# Side-chain replacements in a nanobody against a DUF7448 protein

The target is a DUF7448 domain-containing protein from Micrococcaceae.

Target sequence: MSERIYDLGEQDLASLLIGKTITEINEETREITLSDRTVLQLEDVQDCCAYFDGILKKIDLTENAITAVQYKNLGEDEYDEHWELTVLSVDKAVCAIEIDGNSTSGYYCHSIALIIKKPTEES

Starting nanobody, numbered sequentially along the chain: QVQLQESGGGLVQAGGSLRLSCKASGITFSIVKTTWYRQAPGKERELVALIYRGGYINTVDSVKGRFTISRDNVQNTVYLEMNNLKPEDTAVYYCNARDLYESKQYWGQGTQVTVSS

Here is the predicted structure of the unmutated complex.
């Protein structure tokens, strides 16, 4: 059973990652694989009132134990919302999620979600 | 090397139409966000319209219904079709591409649009 986080922020991502190690990043599927075999995946959620696009960037997976997630507002205009969540091992960026888009109503609508896929206990 | 080149500007009477083009080399428009900006003399640069890499479009209220952004991935060109032009649309129009993967943005040289009353 997959769990979803619809309003992805630095606190949610940090609670999933701090104290963990990232073993694999797949930029095409936008998947983060953790040392406990949990997979986190970005998912586009259809929404009538907003558009957001997200990318997952692999930066440096060598020698990582996650200590923080950093939020950075990159937006310069009300018609184009833009931010980045950077996953850190101490001072080193391990990966980042960058999101841009807009809201048509001024409400934040869920158009990017994070799917949490835990390994099955079978076998 | 990435280059963006705008064209299609010029002098036009109010009520007229122009189509601006932004052609890219060294980068592919289908993988970047592309934005048209404009800057009138003595004013700050302002966003006019944008198209996200996925094809979704946003257009500012002051030109909505008159300006249309579009992208041709085969020609690697982004367009701004401007209809019912008004003197207040007079500005230098700039094409901007933002590459999220490399955290870089690129600007064209600008093309002048002048709308006479």
């Amino acid at each position: 059973m997959s769990e979803r986080i619809y309003d992805l922020g630095e606190q949610d991502l940090a609670s999933l990652l701090i104290g963990k190690t990232i073993t694999e990043i797949n930029e095409e599927t936008r998947e983060i694989t953790l040392s406990d075999r949990t997979v986190l995946q970005l998912e586009d959620v259809q929404d009538c009132c907003a558009y957001f696009d997200g990318i997952l960037k692999k930066i440096d997976l060598t020698e990582n134990a996650i200590t923080a997630v950093q939020y950075k507002n990159l937006g310069e205009d009300e018609y184009d919302e833009h931010w980045e969540l950077t996953v850190l091992s101490v001072d080193k960026a391990v990966c980042a999620i960058e999101i841009d888009g807009n809201s048509t109503s001024g409400y934040y609508c869920h158009s990017i979600a994070l799917i949490i896929k835990k390994p099955t206990e079978e076998s | 090397q990435v280059q963006l080149q705008e064209s299609g500007g010029g002098l036009v009477q109010a009520g007229g139409s122009l189509r601006l083009s932004c052609k890219a080399s060294g980068i592919t428009f289908s993988i970047v966000k592309t934005t048209w900006y404009r800057q009138a003399p003595g004013k700050e640069r302002e966003l006019v319209a944008l198209i996200y890499r996925g094809g979704y479009i946003n257009t500012v209220d002051s030109v909505k219904g008159r300006f249309t952004i579009s992208r041709d991935n085969v020609q690697n060109t982004v367009y701004l079709e401007m209809n019912n032009l008004k003197p207040e649309d007079t500005a230098v129009y700039y094409c901007n591409a933002r590459d999220l993967y490399e955290s870089k943005q690129y600007w064209g040289q600008g093309t002048q649009v002048t709308v006479s009353s």

All structures and changes in binding described here are computational predictions, not experimental observations.

## 1. Positions 33, 100 and 101

The predicted effect of K to D at position 33, L to V at position 100 and Y to W at position 101 is severely detrimental. In the starting binder, K33 of CDR1 forms salt bridges with target D80 and D100, while L100 and Y101 of CDR3 lie against target I55. The variant cannot be placed reliably on the target. An aspartate facing carboxylates is plausibly repelled, although the replacements are not tested separately here. The starting design remains the template, the design from which the next variant is made.

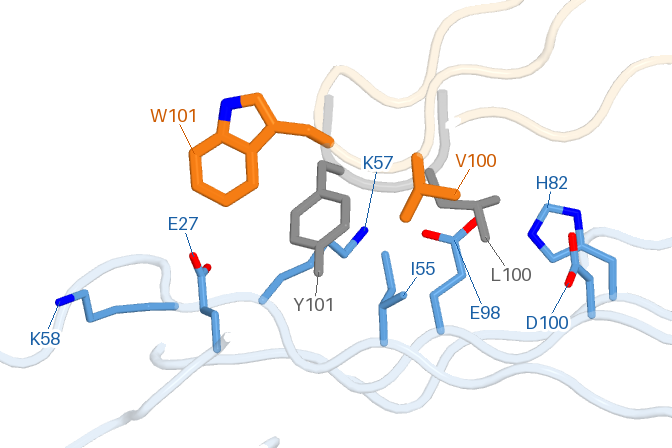
L to V at position 100 and Y to W at position 101, overlaid on the template's pose near target I55, K57 and E98, with old side chains gray, new ones orange and target residues blue. Only one of the repeated predictions is pictured each time, with dashes for its possible hydrogen bonds; only those that persist from model to model count as bonds in the text.

## 2. Positions 54, 58 and 101

If G to K at position 54, N to M at position 58 and Y to W at position 101 are introduced, the target is expected to find the binder a tighter partner. In CDR2, glycine only grazes target Y51, whereas lysine forms a salt bridge with target D44, despite the nearby positive charge of R30. Methionine keeps asparagine's contact with target Y79 but gives up the hydrogen bond to its backbone. In CDR3, the broader indole ring extends from target I55 to E27 and K57. Any of these may contribute, and all three enter the template.

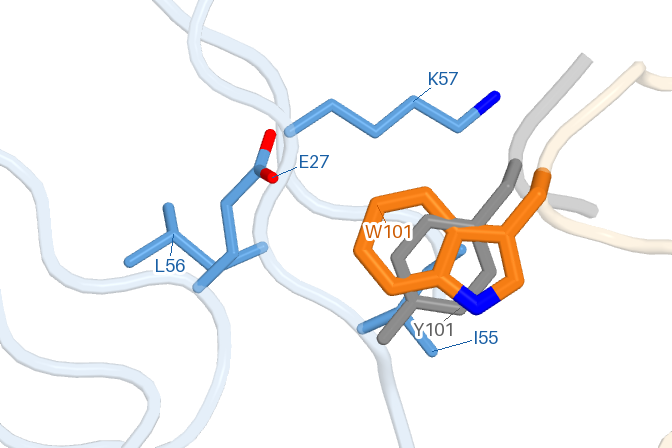
Y to W at position 101, beside target E27, I55 and K57.

## 3. Position 56

With Y to H at position 56, the binder ends up with about the same predicted affinity. This CDR2 tyrosine rests against target Q46 and Y51, and histidine retains only the Y51 contact. A smaller aromatic ring apparently suffices, but it offers no advantage, and the template keeps tyrosine.

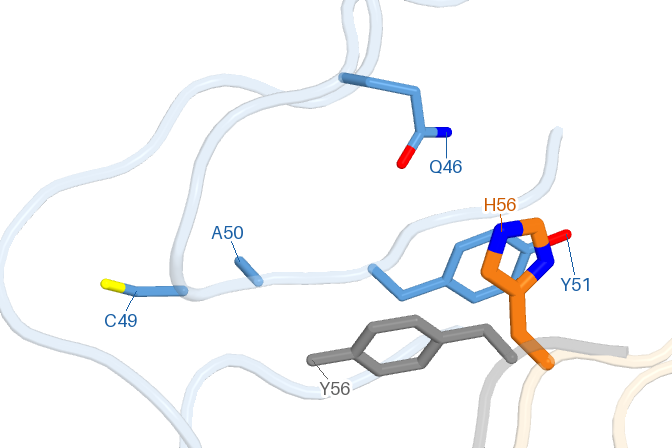
Y to H at position 56, beside target Q46 and Y51.

## 4. Position 52

Y to F at position 52 leaves computed binding essentially unchanged. The CDR2 tyrosine lies against target Y51, D100 and G101 and hydrogen-bonds to the G101 backbone. Phenylalanine lacks that bond but preserves the packing and also touches target N102, while binder R98 gains a salt bridge with target D80. The hydroxyl seems either dispensable in this setting or compensated by the new contacts. Tyrosine is retained.

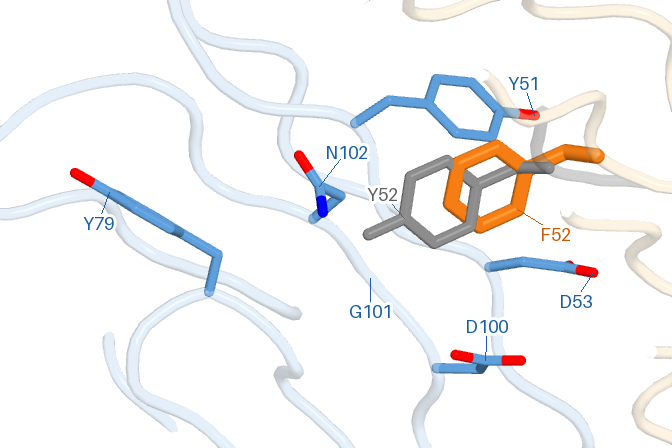
Y to F at position 52, among target Y51, D100, G101 and N102.

## 5. Positions 50 and 105

Against the template, L to G at position 50 with Q to E at position 105 is predicted to win on binding. Neither leucine nor glycine at this CDR2 position holds a steady target contact, and the CDR3 glutamate forfeits glutamine's hydrogen bond to target E76. The gain may be indirect, since binder R98 now forms salt bridges with target D80 and D100. Removing leucine's bulk could let the loops settle differently, but neither replacement is isolated. Both are carried forward.

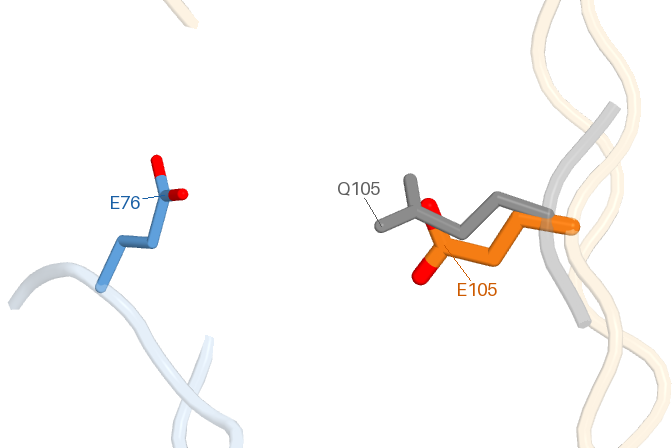
Q to E at position 105, with target E76.

## 6. Positions 52, 53 and 54

The modelled effect of Y to M at position 52, R to F at position 53 and K to R at position 54 is strongly unfavorable. In the template, Y52 hydrogen-bonds to target G101 and N102, R53 to the backbone of target G54, and K54 pairs with target D44. Methionine and phenylalanine side chains cannot donate hydrogen bonds, which may help explain why no dependable binding arrangement emerges. The template stands.

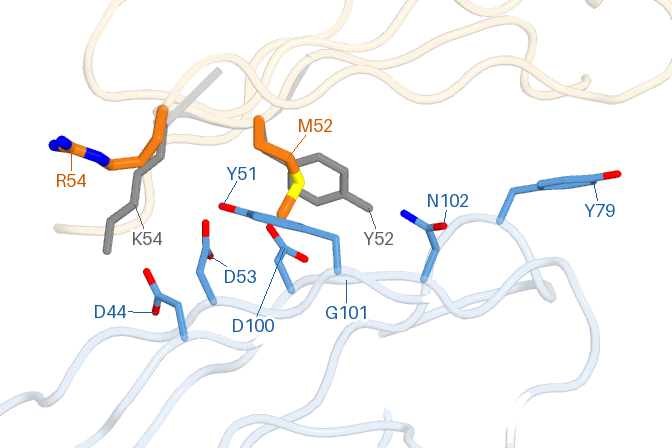
Y to M at position 52 and K to R at position 54, overlaid on the template's pose near target D44, Y51 and G101.

## 7. Position 31

If I to R at position 31 is built into the binder, the target is predicted to gain a tighter partner. Neither side chain at this CDR1 position makes a persistent target contact, so the contacts do not explain the result. Long-range attraction to the acidic target is one possibility. Arginine joins the template.

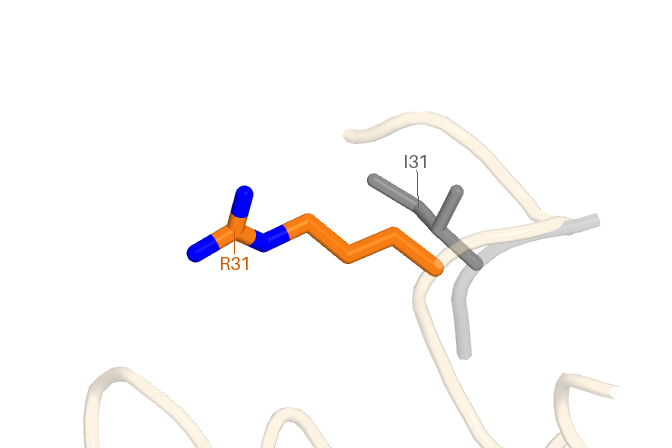
I to R at position 31, with no target residue near enough to be drawn.

## 8. Positions 52, 53 and 103

As for Y to R at position 52, R to I at position 53 and S to I at position 103, the binder ends up with far poorer predicted binding. Besides altering the hydrogen-bonding pair in CDR2, the variant removes the CDR3 serine that bonds to target K57 and E98. No credible complex results. Branched hydrocarbons are probably ill suited to these polar partners, though the loss cannot be apportioned. None of the replacements is kept.

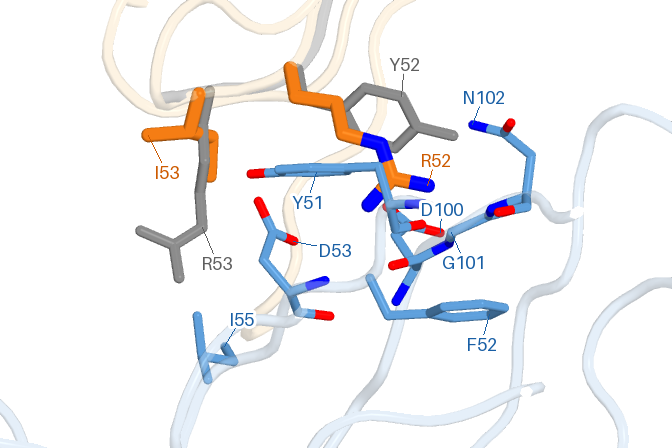
Y to R at position 52 and R to I at position 53, overlaid on the template's pose near target Y51, D53 and D100.

## 9. Position 56

Y to W at position 56 greatly weakens predicted binding. Tryptophan keeps the contacts with target Q46 and Y51 and adds A50. Elsewhere, however, binder Y52 loses its packing on target D100 and its hydrogen bond to N102, and framework L47 leaves target Y79. Since the smaller histidine is tolerated in variant 3, the likely problem is bulk that displaces other parts of the interface. The template keeps tyrosine.

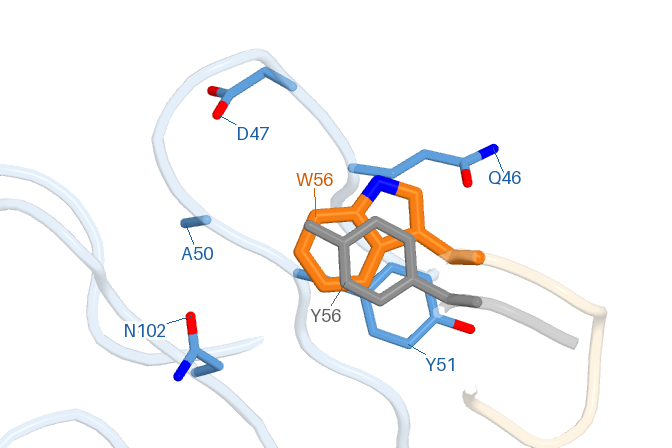
Y to W at position 56, beside target Q46, A50 and Y51.

## 10. Positions 52, 56 and 103

Against the template, Y to G at position 52, Y to D at position 56 and S to D at position 103 together lose heavily in computed binding. The variant has no well-defined position on the target. Both binder rings that meet target Y51 are gone, and a carboxylate replaces the serine bonded to target E98. Lost packing and charge repulsion are each reasonable suspects. The template is unchanged.

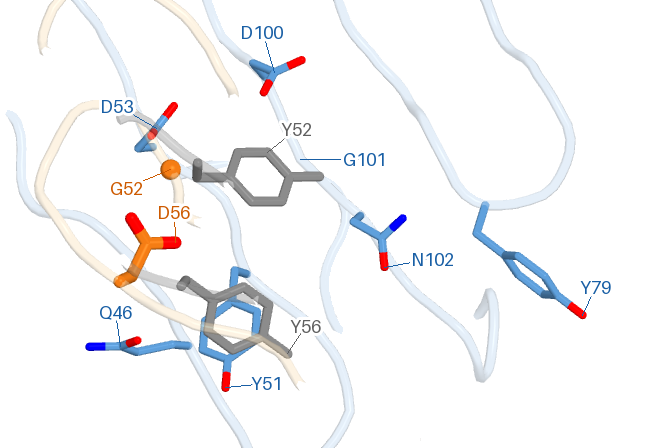
Y to D at position 56 and Y to G at position 52, near target Q46, Y51 and D100.

## 11. Positions 33, 56 and 103

The combined effect of K to R at position 33, Y to W at position 56 and S to K at position 103 is predicted to be highly detrimental. The template residues engage target D80, Q46 and Y51, and K57 and E98, respectively, while the variant's contacts cannot be assigned. Tryptophan alone is damaging in variant 9 and could account for the result, so little is learned about the other two. The variant is set aside.

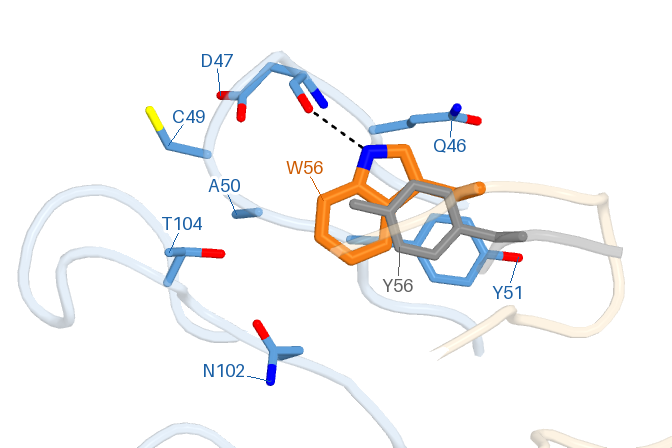
Y to W at position 56, near target Q46, Y51 and N102.

## 12. Positions 58 and 98

If M to Q at position 58 and R to Y at position 98 are introduced, the target is expected to find a much looser partner. Glutamine abandons methionine's contact with target Y79 and merely brushes D80 and N102, while framework L47 and V60 also leave Y79. In CDR3, tyrosine still meets target H82 and hydrogen-bonds to E98, but cannot reproduce arginine's salt bridges with target D80 and D100. Either the nonpolar or the ionic loss could be responsible. The template is retained.

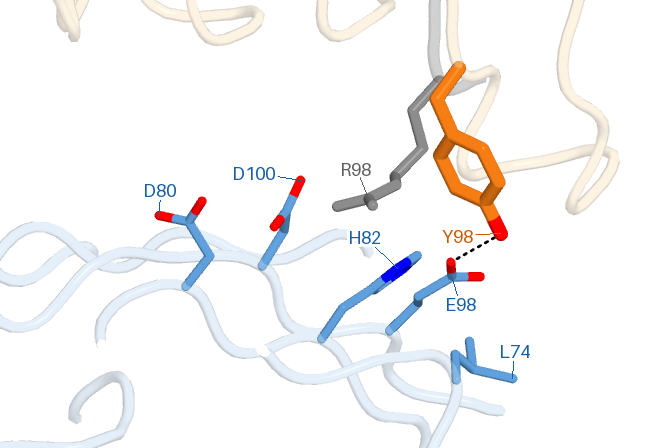
R to Y at position 98, among target D80, H82, E98 and D100.

## 13. Position 100

With L to V at position 100, the binder ends up binding far worse in the prediction. This CDR3 leucine fits against target I55, E98 and D100, and its backbone hydrogen-bonds to target K57. The valine variant yields no trustworthy complex. Valine is shorter and branches next to the backbone, which suggests that reach and shape matter as well as hydrophobicity. It may also contribute to the loss in variant 1. Leucine stays.

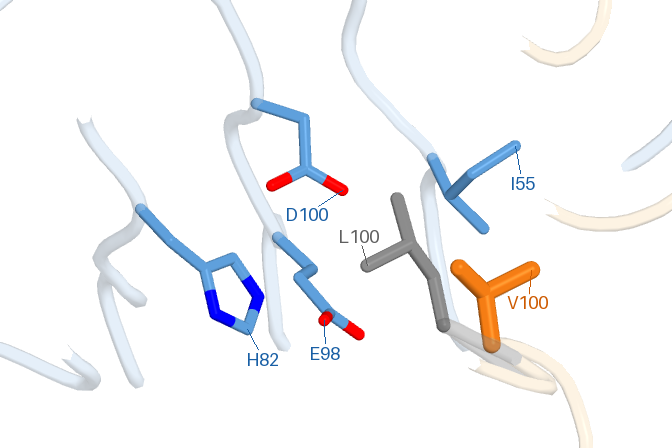
L to V at position 100, beside target I55, E98 and D100.

## 14. Positions 50 and 103

G to L at position 50, together with S to G at position 103, sharply weakens modelled binding. Unlike glycine, the restored leucine touches target D80, while position 103 loses its hydrogen bonds to target K57 and E98. Binder K33 gains packing on target D80 and D100, and binder L47 on target D77, but L47, M58 and V60 all part from target Y79. The binder appears to shift as a whole, and either replacement could be the cause. Neither is adopted.

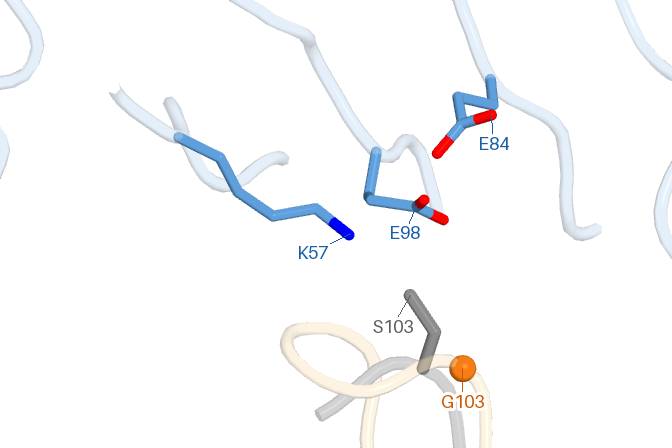
S to G at position 103, near target K57, E84 and E98.

## 15. Position 100

Against the template, L to N at position 100 is predicted to lose by a wide margin. Asparagine still contacts target I55 and E98 and hydrogen-bonds to D100, but the backbone bond to target K57 disappears. So do the links from binder S103 to target K57, R98 to target D80 and L47 to target Y79. Taken with the valine result, this suggests that the site needs both leucine's shape and its nonpolar character. The template keeps leucine.

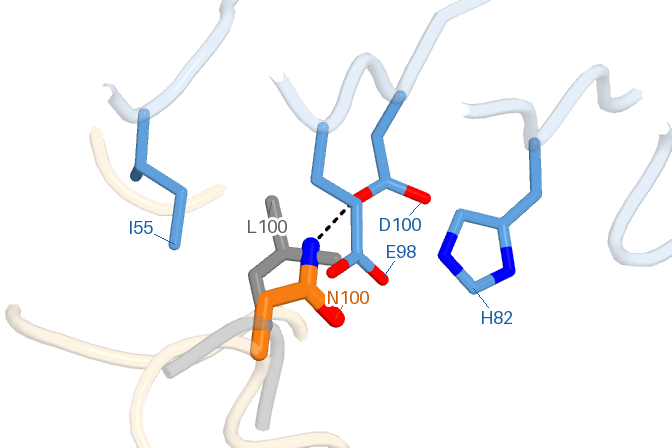
L to N at position 100, beside target I55, E98 and D100.

## 16. Positions 52 and 98

The computed effect of Y to F at position 52 with R to K at position 98 is very unfavorable. Phenylalanine preserves the ring's packing without the hydrogen bonds to target G101 and N102, and lysine keeps arginine's contacts with target D80, D100 and H82. Yet binder L47, M58 and V60 all lose target Y79. Phenylalanine's neutrality in variant 4 casts suspicion on lysine, but that comparison uses an earlier template. The present template stands.

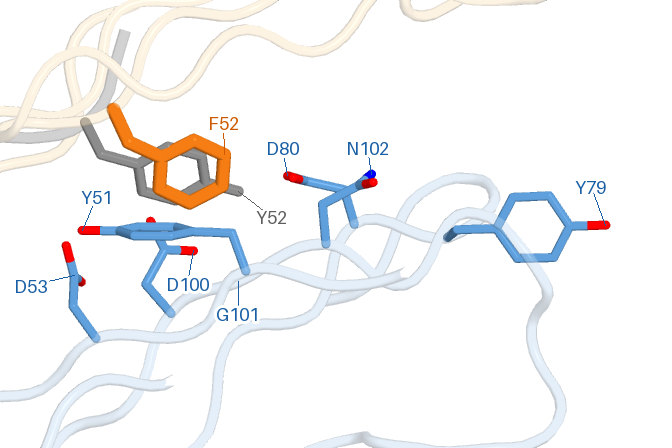
Y to F at position 52, near target Y51, Y79, G101 and N102.

## 17. Positions 53, 101 and 105

If R to H at position 53, W to N at position 101 and E to N at position 105 are combined, the target is predicted to find a far looser partner. The template's R53 bonds to the backbone of target G54, its W101 covers target E27, I55 and K57, and its E105 has no lasting contact. The variant's placement is unresolved. Losing the broad indole surface is a plausible but unproven cause. Nothing is carried forward.

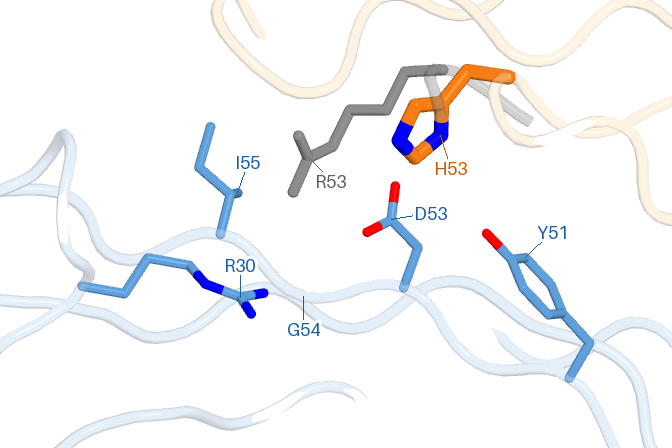
R to H at position 53, near target R30, D53 and G54.

## 18. Positions 52 and 56

As for Y to M at position 52 with Y to F at position 56, the binder ends up with much lower predicted affinity. Both template tyrosines contact target Y51, and without them no convincing complex forms. Methionine removes the ring along with the hydrogen bonds to target G101 and N102, making it the likelier cause, although phenylalanine at position 56 is not tested alone. Both tyrosines remain.

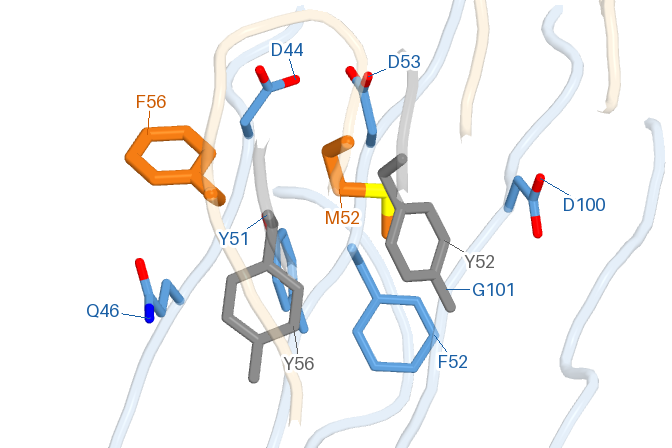
Y to M at position 52 and Y to F at position 56, near target Q46, Y51 and G101.

## 19. Positions 52, 53 and 54

Y to W at position 52, R to F at position 53 and K to R at position 54 together greatly weaken expected binding. The template's contacts here, including those with target Y51, G54 and D44, give way to an uncertain arrangement. The variant differs from variant 6 at position 52 and in carrying R31, so an aromatic residue at 52 is evidently not enough to rescue the other two replacements. Tryptophan may itself be too large. The template is kept.

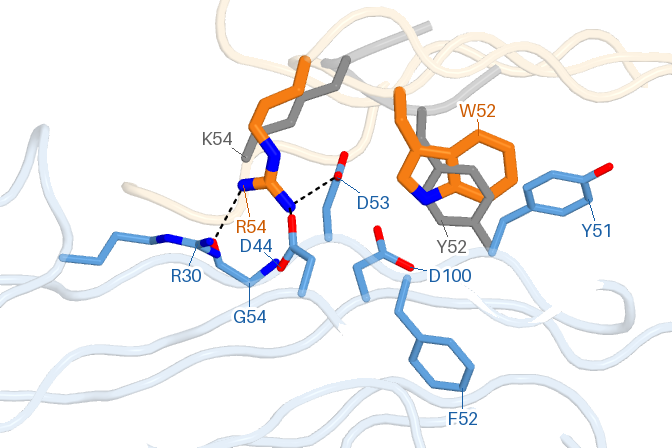
Y to W at position 52 and K to R at position 54, near target R30, D44 and Y51.

## The resulting design and the target's preferences

The best design is variant 7, which is predicted to bind far better than the starting nanobody, with moderate confidence in its modelled interface. It carries I to R at position 31, L to G at position 50, G to K at position 54, N to M at position 58, Y to W at position 101 and Q to E at position 105.

Final sequence: QVQLQESGGGLVQAGGSLRLSCKASGITFSRVKTTWYRQAPGKERELVAGIYRKGYIMTVDSVKGRFTISRDNVQNTVYLEMNNLKPEDTAVYYCNARDLWESKEYWGQGTQVTVSS

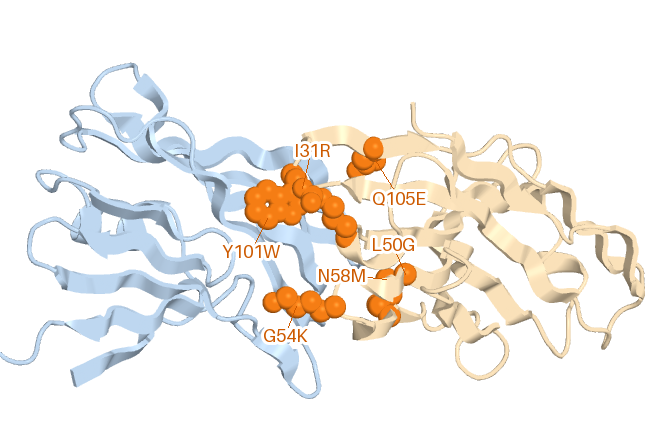
The final complex, with the target pale blue, the binder pale orange and side chains that differ from the start as orange spheres.

The predictions favor positive side chains opposite the target's aspartates: binder K33 at D80, R98 at D80 and D100, and K54 at D44. They also favor arginine at position 31, and glycine at 50 together with glutamate at 105, although none of these steadily touches the target.

Around target Y51, they favor moderately sized aromatic rings at binder positions 52 and 56. Tyrosine serves at both, and phenylalanine at 52 or histidine at 56 is tolerated in an earlier template. Around target I55, K57 and E98, the preferred CDR3 offers leucine at 100, a broad tryptophan at 101 and a small, hydrogen-bonding serine at 103. Nonpolar binder L47, M58 and V60 gather on target Y79, and losses there recur among variants with weaker predicted binding.

The predictions argue most directly against tryptophan at 56 and valine or asparagine at 100. Less certainly, because the evidence comes from combined replacements, they disfavor an acid at 33, loss of the ring at 52, and replacement of binder R53, R98 or S103.